# Swapping side chains on a minibinder for ribosomal protein uL14

The target was large ribosomal subunit protein uL14, from Bacteria candidate phyla.

Target sequence: MVQPQSIVQIADNSGAKIGRVFKVLGSSKKRYASIGELVVFSVQKAEPRKAVKKKDVLYGLVVRQRAPFRRKDGTYIRFDENAVVVLDDAKKEPLAGRIFGPVPREIGEKGYQKIISLAPEVV

Starting minibinder: GDDDDEDRELLDILETKRDNIRDIKTRRTDRRTTRRTELSTIRRSLRTIRDIIDDTTRRTTIRRIIRTILREIDA

Predicted starting complex, target first:
């Protein structure tokens, strides 16, 4: 789970490397975002000579979390990091052309099949 | 409160983006597609901020600043 001020890794080749969550989307009372949920983050670290710059504000989809995430079959999955994929506005499409690292199948259930197709591994 | 801290952070971000735009427009380079892409990303960032503040009437100053910066990109 992530919340405002959480530090997240960027799991794509958008140029953003590290972000800080600015806002959790969904409802005004929502305090946390888990896998498959949206955040707005500010870029804390970016690759040089890429279009994305430090302090850019972007939409992100949570694709990995350190905290256990309970699957419908009752098993749990967790990751070594909190990671997001940068999204293009409200179109629910990834901004970048490559996704790094594993992506849980639940991302596809949330309507993000493009992210699933770009991921190197689906868990 | 939390809104005041958020507004201070947003104003800092906006000033940084304004500086970035000035640097991009004055930087000597032959790569126009790179400049266009960098400005497009800043425009996206400004739209994202505008979207997350649209449901509050207290932020007319921030909304006005965003509008001004968007015009500066196109100037």
């Amino acid at each position: 789970m992530v919340q405002p001020q959480s530090i997240v890794q960027i799991a794509d080749n958008s140029g953003a490397k590290i972000g800080r969550v600015f806002k959790v989307l969904g409802s005004s009372k929502k305090r946390y975002a888990s896998i498959g949920e949206l955040v707005v983050f500010s870029v804390q670290k970016a690759e040089p000579r890429k279009a994305v710059k430090k302090k850019d504000v972007l939409y992100g989809l949570v694709v990995r979390q350190r905290a256990p995430f309970r699957r419908k079959d009752g098993t749990y999955i967790r990751f070594d990091e909190n990671a997001v994929v940068v999204l293009d506005d409200a179109k629910k499409e990834p901004l970048a052309g490559r996704i790094f690292g594993p992506v849980p199948r639940e991302i596809g259930e949330k309507g993000y099949q493009k992210i699933i197709s770009l991921a190197p591994e689906v868990v | 409160g939390d809104d005041d801290d958020e507004d201070r952070e947003l104003l800092d971000i906006l000033e940084t983006k304004r500086d970035n735009i000035r640097d991009i427009k004055t930087r000597r380079t032959d790569r126009r597609t790179t400049r266009r892409t960098e400005l497009s990303t800043i425009r996206r960032s400004l739209r994202t901020i505008r979207d997350i503040i649209d449901d509050t009437t207290r932020r007319t100053t921030i909304r006005r600043i965003i509008r001004t910066i968007l015009r500066e990109i196109d100037a």

All structures and binding effects here were computed rather than measured, and they may be mistaken.

## The helices facing target Phe22 and Val57

The first step put aspartate in place of the binder's Glu9, glutamine in place of both Thr37 and Arg44, and tyrosine in place of Ile49. On the target, Glu9 had paired with Arg20 and leaned on Phe22, Thr37 had touched Ala51, Arg44 had formed salt bridges with Asp88 and Asp89, and Ile49 had rested on Val57. The predicted verdict was a badly impaired binder. No reliable bound structure emerged, and no single swap could be blamed.

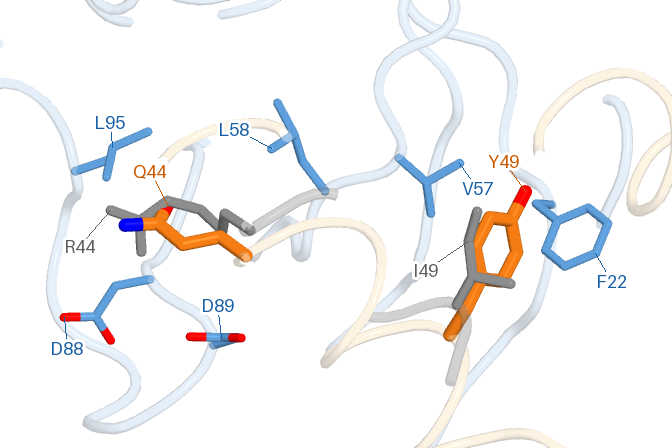
Glutamine in place of Arg44 and tyrosine in place of Ile49 near target Val57, Asp88 and Asp89, with old side chains gray, new ones orange and target residues blue. Each close-up shows one of several predicted models, with close polar atoms joined by dashes; the text follows the consensus of the predictions, so the two can differ.

The next step again put aspartate in place of Glu9, now with phenylalanine in place of Leu10. Both original residues had lain against target Phe22. Predicted binding was far lower, and the binder's placement became uncertain. A shorter acid may have fallen short of target Arg20, or the added ring may have crowded Phe22.

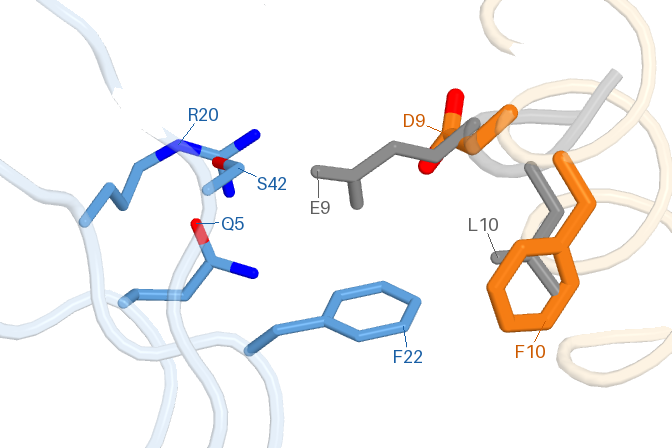
Aspartate in place of Glu9 and phenylalanine in place of Leu10, near target Arg20 and Phe22.

## Along the target from Ala51 to Asp56

Glutamine then went in place of the binder's Lys17, which had hydrogen-bonded to the backbone of target Lys54, lain along Lys55 and paired with Asp56. If tested, this variant was expected to come out ahead of the start, and it became the working design. Gln17 bonded to the backbone of target Lys55, while binder Asn20 picked up the Lys54 backbone and binder Glu9 reached target Gln5. Removing a positive charge beside a run of target lysines may have been worth more than the lost salt bridge.

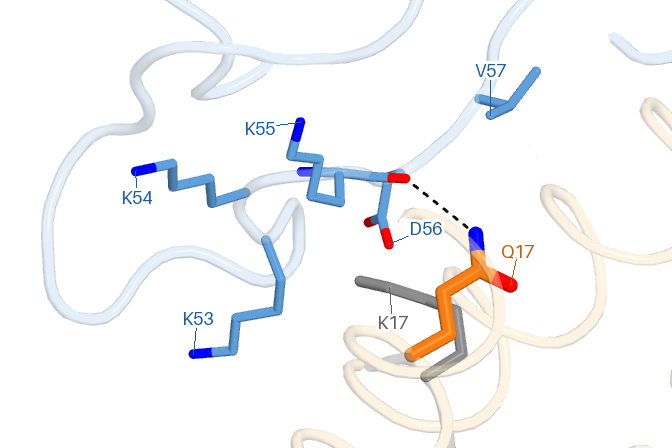
Glutamine in place of Lys17, beside target Lys54, Lys55 and Asp56.

Next came arginine in place of Asn20, the binder residue now holding the backbone of target Lys54. Predicted affinity decreased relative to the working design. The arginine lay against target Lys53 and paired with Asp56, but the backbone bond disappeared, as did a salt bridge from binder Arg47 to target Asp89. Those losses perhaps outweighed the new pairing.

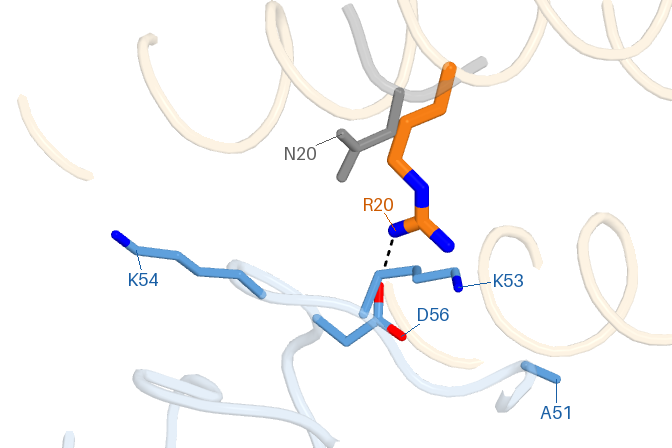
Arginine in place of Asn20, near target Lys53, Lys54 and Asp56.

The following step put arginine in place of both Asn20 and Thr37, leucine in place of Arg44, and threonine in place of Ser45. On the target, Asn20 had held the Lys54 backbone, Thr37 had touched Ala51, Arg44 had met Asp89 and Leu95, and Ser45 had sat against Asp56 while bonding to the Val57 backbone. Binding-wise, the variant was predicted to be improved, and all four swaps were carried forward.

Binder Arg20 again paired with target Asp56 and now also bonded to the Ala51 backbone, while binder Arg37 only grazed Ala51. Leu44 nestled against target Leu58, Asp89 and Leu95. Thr45 kept the serine's backbone bond and added a hydrogen bond to target Asp56. Nonpolar packing at position 44 plausibly helped, though no swap could take sole credit. Since the arginine at 20 had been unfavorable alone, its companions apparently either compensated for it or changed how it sat.

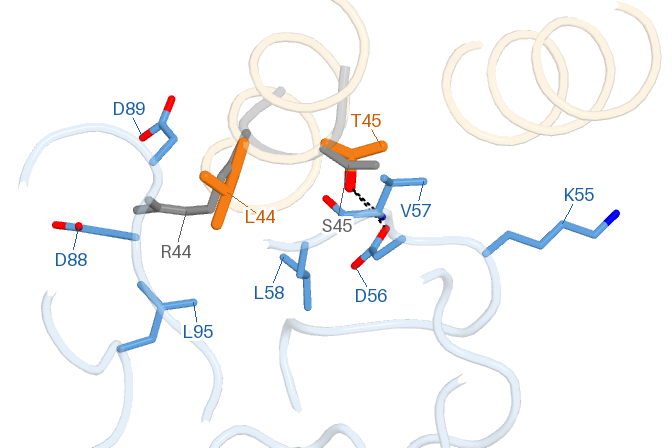
Leucine in place of Arg44 and threonine in place of Ser45, among target Asp56, Val57, Leu58 and Leu95.

Tyrosine was then tried in place of Gln17, which in this working design only brushed target Lys55 and Asp56. The computed verdict was a severely impaired binder, with no dependable docked position. A rigid aromatic ring may not have fitted where the flexible lysine and glutamine had.

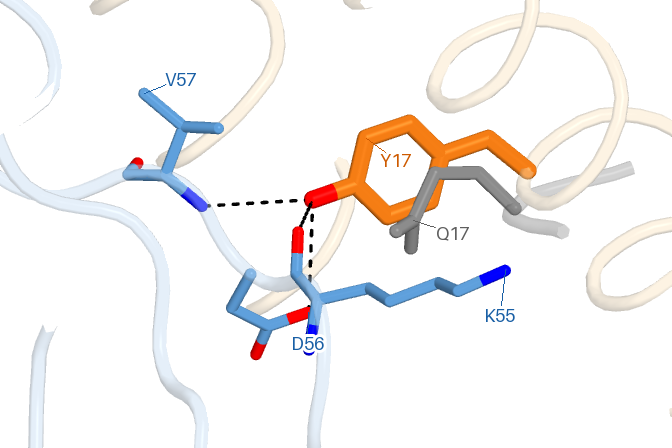
Tyrosine in place of Gln17, next to target Lys55, Asp56 and Val57.

## The second helix and the loop before it

Another step put isoleucine in place of Thr41 and asparagine in place of Asp51. Binder Thr41 had touched target Ala51 and Val52 and bonded to the Ala51 backbone. Binder Asp51 had hydrogen-bonded to target Tyr59 while sitting close to the like charge of Asp89. Predicted binding was higher, and both swaps joined the working design.

Ile41 gave up the backbone bond but still covered target Ala51 and Val52, a natural match for a nonpolar side chain. Asn51 kept the bond to target Tyr59 without setting one acid beside another. Either change could have supplied the gain.

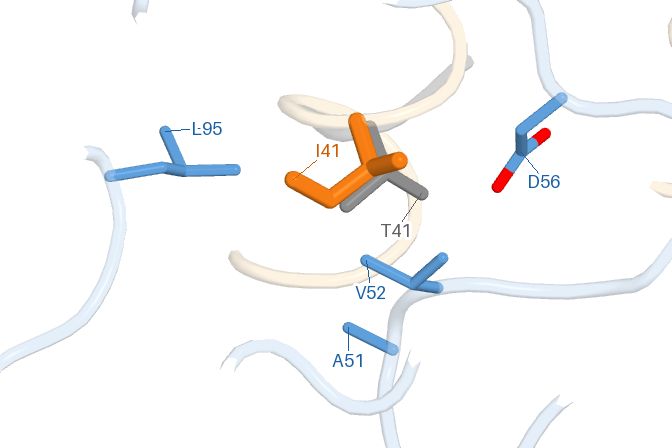
Isoleucine in place of Thr41, by target Ala51 and Val52.

Glutamate went in place of Asp30, a binder loop residue with no lasting target contact. In a test, it would be expected to finish about level with the working design, which stayed as it was. The longer acid found no partner either, which probably explained the indifference.

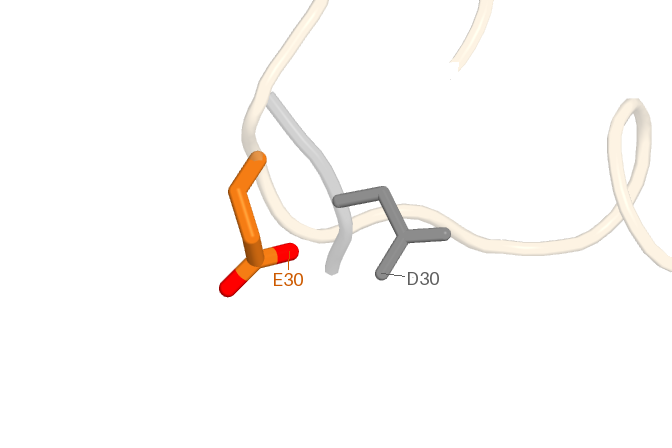
Glutamate in place of Asp30, with no target residue close enough to draw.

Isoleucine in place of Thr34 changed a position on the binder's second helix that had no steady hold on the target. Modelled affinity was roughly maintained, and the swap was not kept. Ile34 also stayed clear of the target, so its extra nonpolar surface presumably had nothing to cover.

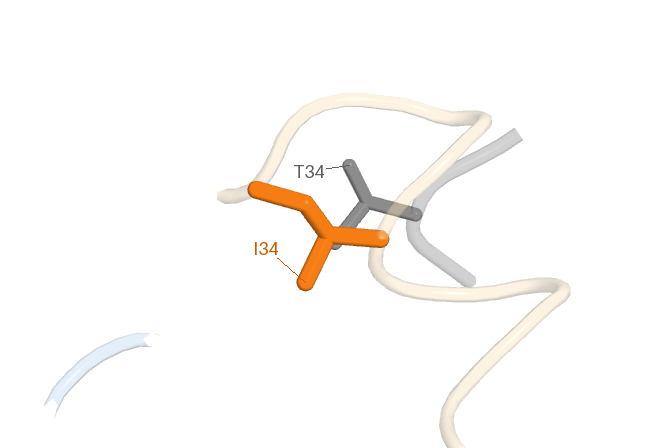
Isoleucine in place of Thr34, with no target residue near enough to show.

## The target strands and their flanking loops

The next step combined lysine in place of Glu6, phenylalanine in place of Ile13, asparagine in place of binder Arg20, and leucine in place of Thr48. On the target, Glu6 had touched Phe22, Ile13 had rested on Val57, the arginine had engaged Ala51, Lys53 and Asp56, and Thr48 had fitted among Val40, Val57, Leu58 and Tyr59. In binding terms, the variant was predicted to be greatly impaired, and no convincing complex formed. Larger side chains at 13 and 48 may have crowded target Val57, though the other swaps could also have contributed.

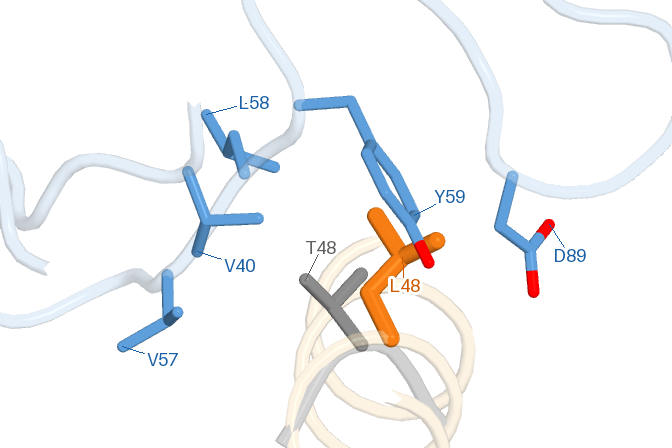
Leucine in place of Thr48, laid onto the earlier design's pose beside target Val40, Val57, Leu58 and Tyr59.

Proline then went in place of the binder's Leu10, a neighbor of target Phe22. The prediction was a much poorer binder. Pro10 made no steady contact, binder Glu6 left Phe22, and binder Glu9 and Asp12 lost their respective salt bridges to target Arg20 and Lys55. Proline cannot donate a helical backbone hydrogen bond, so it likely distorted this stretch of the first helix.

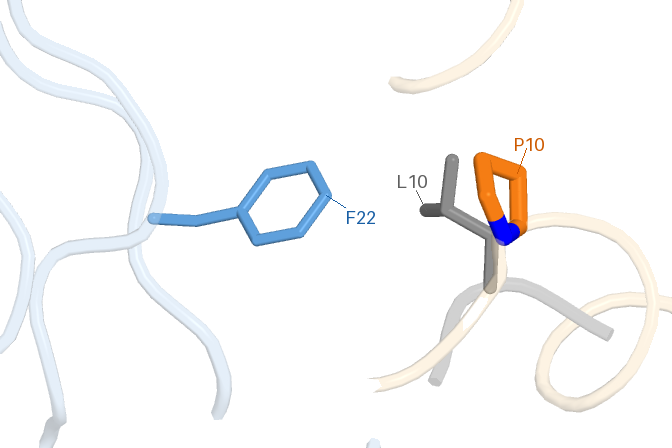
Proline in place of Leu10, beside target Phe22.

A further step put lysine in place of Glu6, tyrosine in place of binder Arg20, phenylalanine in place of Leu44, and isoleucine in place of Thr45. On the target, Glu6 had met Phe22, the arginine had paired with Asp56, Leu44 had touched Leu58, Asp88, Asp89 and Leu95, and Thr45 had bonded to Asp56 and the Val57 backbone. Computed binding was far lower. With no trustworthy structure to inspect, one guess was that the swaps removed polar partners of target Asp56 while adding too much bulk.

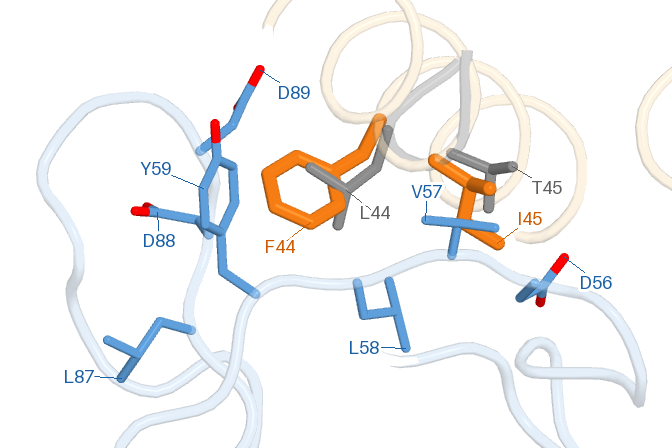
Phenylalanine in place of Leu44 and isoleucine in place of Thr45, laid onto the earlier design's pose near target Asp56, Val57, Leu58 and Asp89.

The same binder positions, starting from the same contacts, then received isoleucine in place of Glu6, tyrosine in place of Arg20, asparagine in place of Leu44, and valine in place of Thr45. If tested, this variant was expected to land far behind the working design.

Ile6 still touched target Phe22, and Tyr20 bonded to the target's Lys54 backbone but offered no salt bridge. Asn44 retained only target Asp89. Val45 sat where threonine had, without its hydrogen bonds, and binder Ile41 and Thr48 lost some packing. Valine has threonine's shape but no hydroxyl, which hinted that the hydroxyl mattered, although this step did not isolate it.

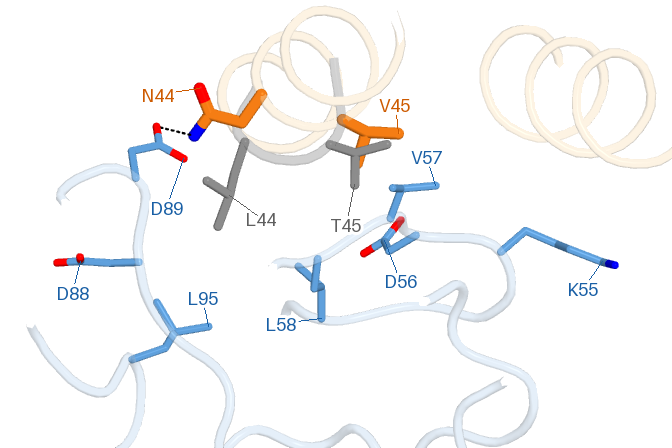
Valine in place of Thr45 and asparagine in place of Leu44, near target Asp56, Val57, Asp89 and Leu95.

Next, tyrosine in place of Gln17 was paired with glutamate in place of Thr48. By now Gln17 was hydrogen-bonded to target Asp56 and the Lys55 backbone, while Thr48 sat in the patch around target Val40 and Val57. Predicted affinity dropped sharply against the working design, and the binder could not be placed with confidence. The tyrosine had already been damaging alone, and a charge in that largely nonpolar patch may have added to the cost.

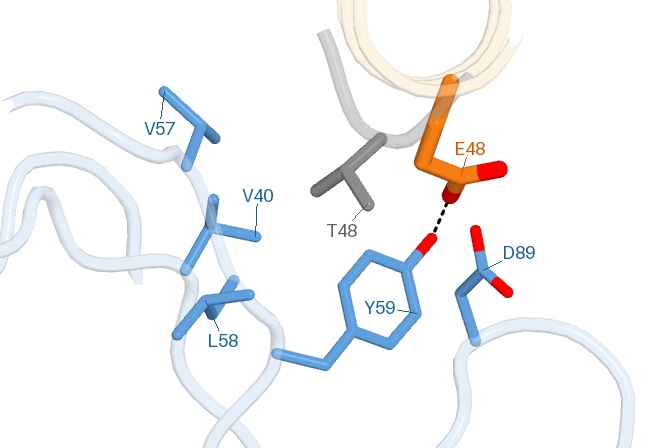
Glutamate in place of Thr48, among target Val40, Val57, Leu58 and Tyr59.

## Around target Ala51 and Val52

Lysine went in place of the binder's Ile41, which had covered target Ala51 and Val52. As for binding, the variant was modelled as heavily impaired. Lys41 kept Ala51 but lost Val52. Binder Arg20 shifted its backbone bond from target Ala51 to Lys54, and Gln17 lost its bond to target Asp56. A long, charged side chain probably fitted poorly where the compact, branched threonine and isoleucine had both settled.

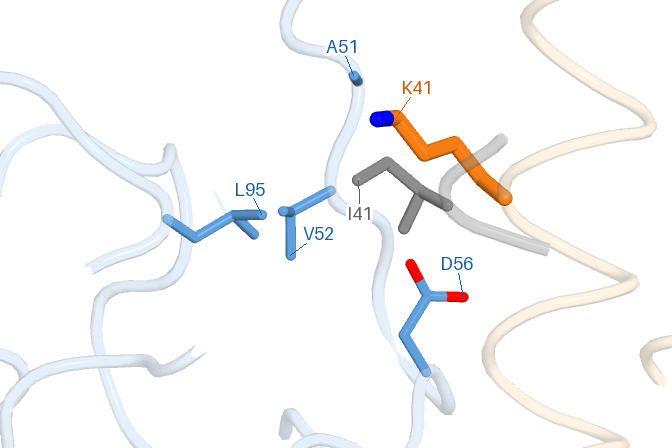
Lysine in place of Ile41, by target Ala51, Val52 and Asp56.

The following step brought tyrosine in place of Arg37, serine in place of Glu38, proline in place of Ile41, and valine in place of Thr48. The first three had all touched target Ala51, Glu38 only faintly, and Thr48 had occupied the patch by target Val40. The predicted verdict was a much weaker binder. Tyr37 and Ser38 made no lasting contact, Pro41 lost target Val52, and Val48 lost Val40. Binder Gln17 and Thr45 also lost their hydrogen bonds to target Asp56. Proline within the helix was a likely culprit, though an unproven one.

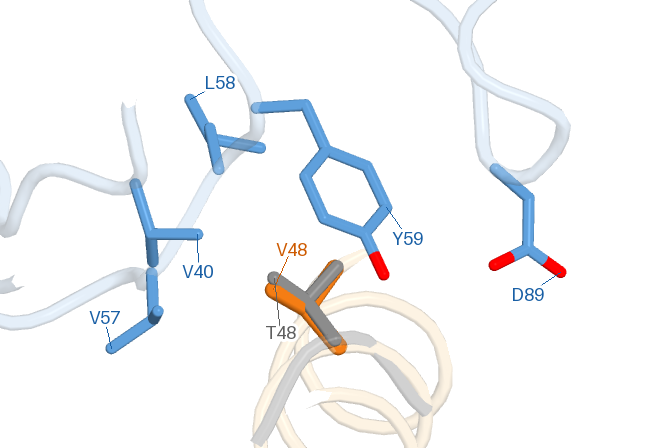
Valine in place of Thr48, near target Val40, Val57 and Tyr59.

## From target Asp56 across to Phe22

Serine in place of Glu38 and valine in place of Thr48 were tried again, now with arginine in place of Glu6 and aspartate in place of Gln17. Glu6 had leaned on target Phe22, and Gln17 had bonded to target Asp56 and the Lys55 backbone. Predicted binding was lower. Arg6 and Val48 preserved their predecessors' packing, but Asp17 set a negative charge beside target Asp56, and binder Thr45 lost its bond to that residue. Repulsion between the acids seemed a plausible contributor.

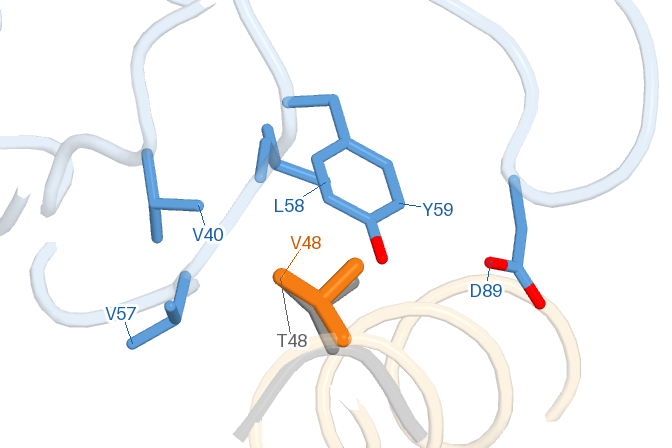
Valine in place of Thr48, with target Val40, Val57, Leu58 and Tyr59.

Glutamate then went in place of the binder's Ile13, which had rested on target Val57. Put to a test, it would be expected to trail the working design by a wide margin. No credible bound arrangement appeared, probably because burying a carboxylate against valine strips away its water and offers no partner in return.

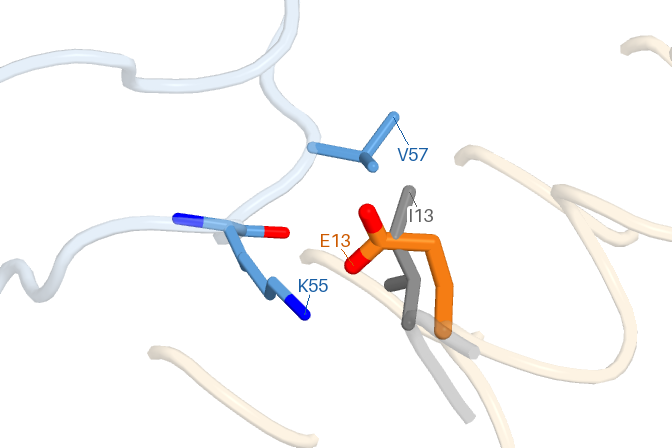
Glutamate in place of Ile13, beside target Lys55 and Val57.

Another step put leucine in place of Glu6, asparagine in place of both Glu15 and Ile42, and threonine in place of Asn51. Glu6 had touched target Phe22 and Asn51 had bonded to target Tyr59, while the other two had no steady target contact. Computed affinity fell steeply from that of the working design.

Leu6 stayed on target Phe22, but Thr51 only skimmed Tyr59. Binder Leu44 lost target Leu95, and Thr45 lost its bond to Asp56. The contacts did not fully explain so large a drop, and replacing the nonpolar Ile42 may also have loosened the binder's own fold.

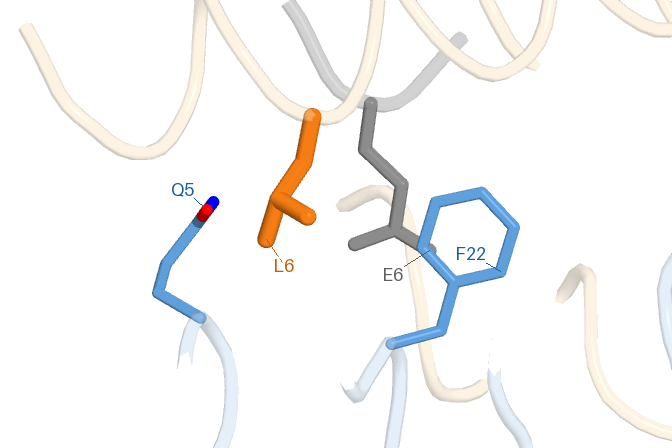
Leucine in place of Glu6, near target Gln5 and Phe22.

## The whole interface

The best design carried glutamine in place of Lys17, arginine in place of Asn20 and Thr37, isoleucine in place of Thr41, leucine in place of Arg44, threonine in place of Ser45, and asparagine in place of Asp51. It was predicted to bind far better than the start, with a confidently modelled interface.

Final sequence: GDDDDEDRELLDILETQRDRIRDIKTRRTDRRTTRRRELSIIRLTLRTIRNIIDDTTRRTTIRRIIRTILREIDA

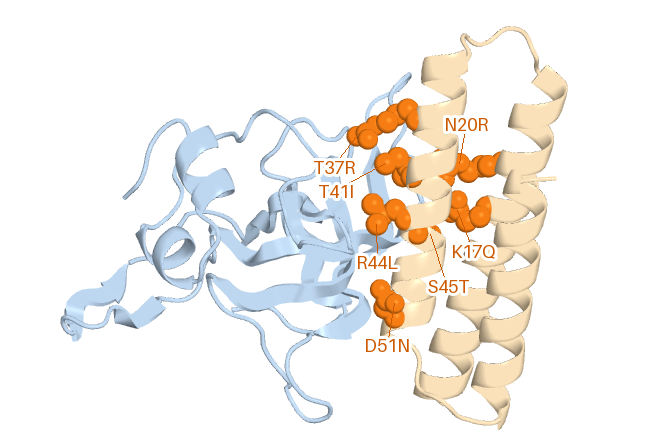
The final complex, with the target pale blue, the binder pale orange and side chains that differ from the start as orange spheres.

The predictions favored a binder that covered uL14's nonpolar surface with moderately sized side chains: Leu10 on target Phe22, Ile13 on Val57, Ile41 on Ala51 and Val52, Leu44 by Leu58 and Leu95, and a compact Thr48 between Val40 and Tyr59. Around these, they favored polar partners for target Asp56 and the nearby backbone, supplied by binder Gln17, Arg20 and Thr45, and a neutral Asn51 for target Tyr59. Single swaps backed the choices at binder positions 10, 13, 17 and 41. The others rested on combinations, and the arginine at 20 was favored only in company.

The predictions argued against proline in the contacting helices, charge at positions 13 and 41, and tyrosine at 17. Less directly, they also disfavored an acid beside target Asp56, extra bulk or charge at position 48, and losing the hydroxyl at 45.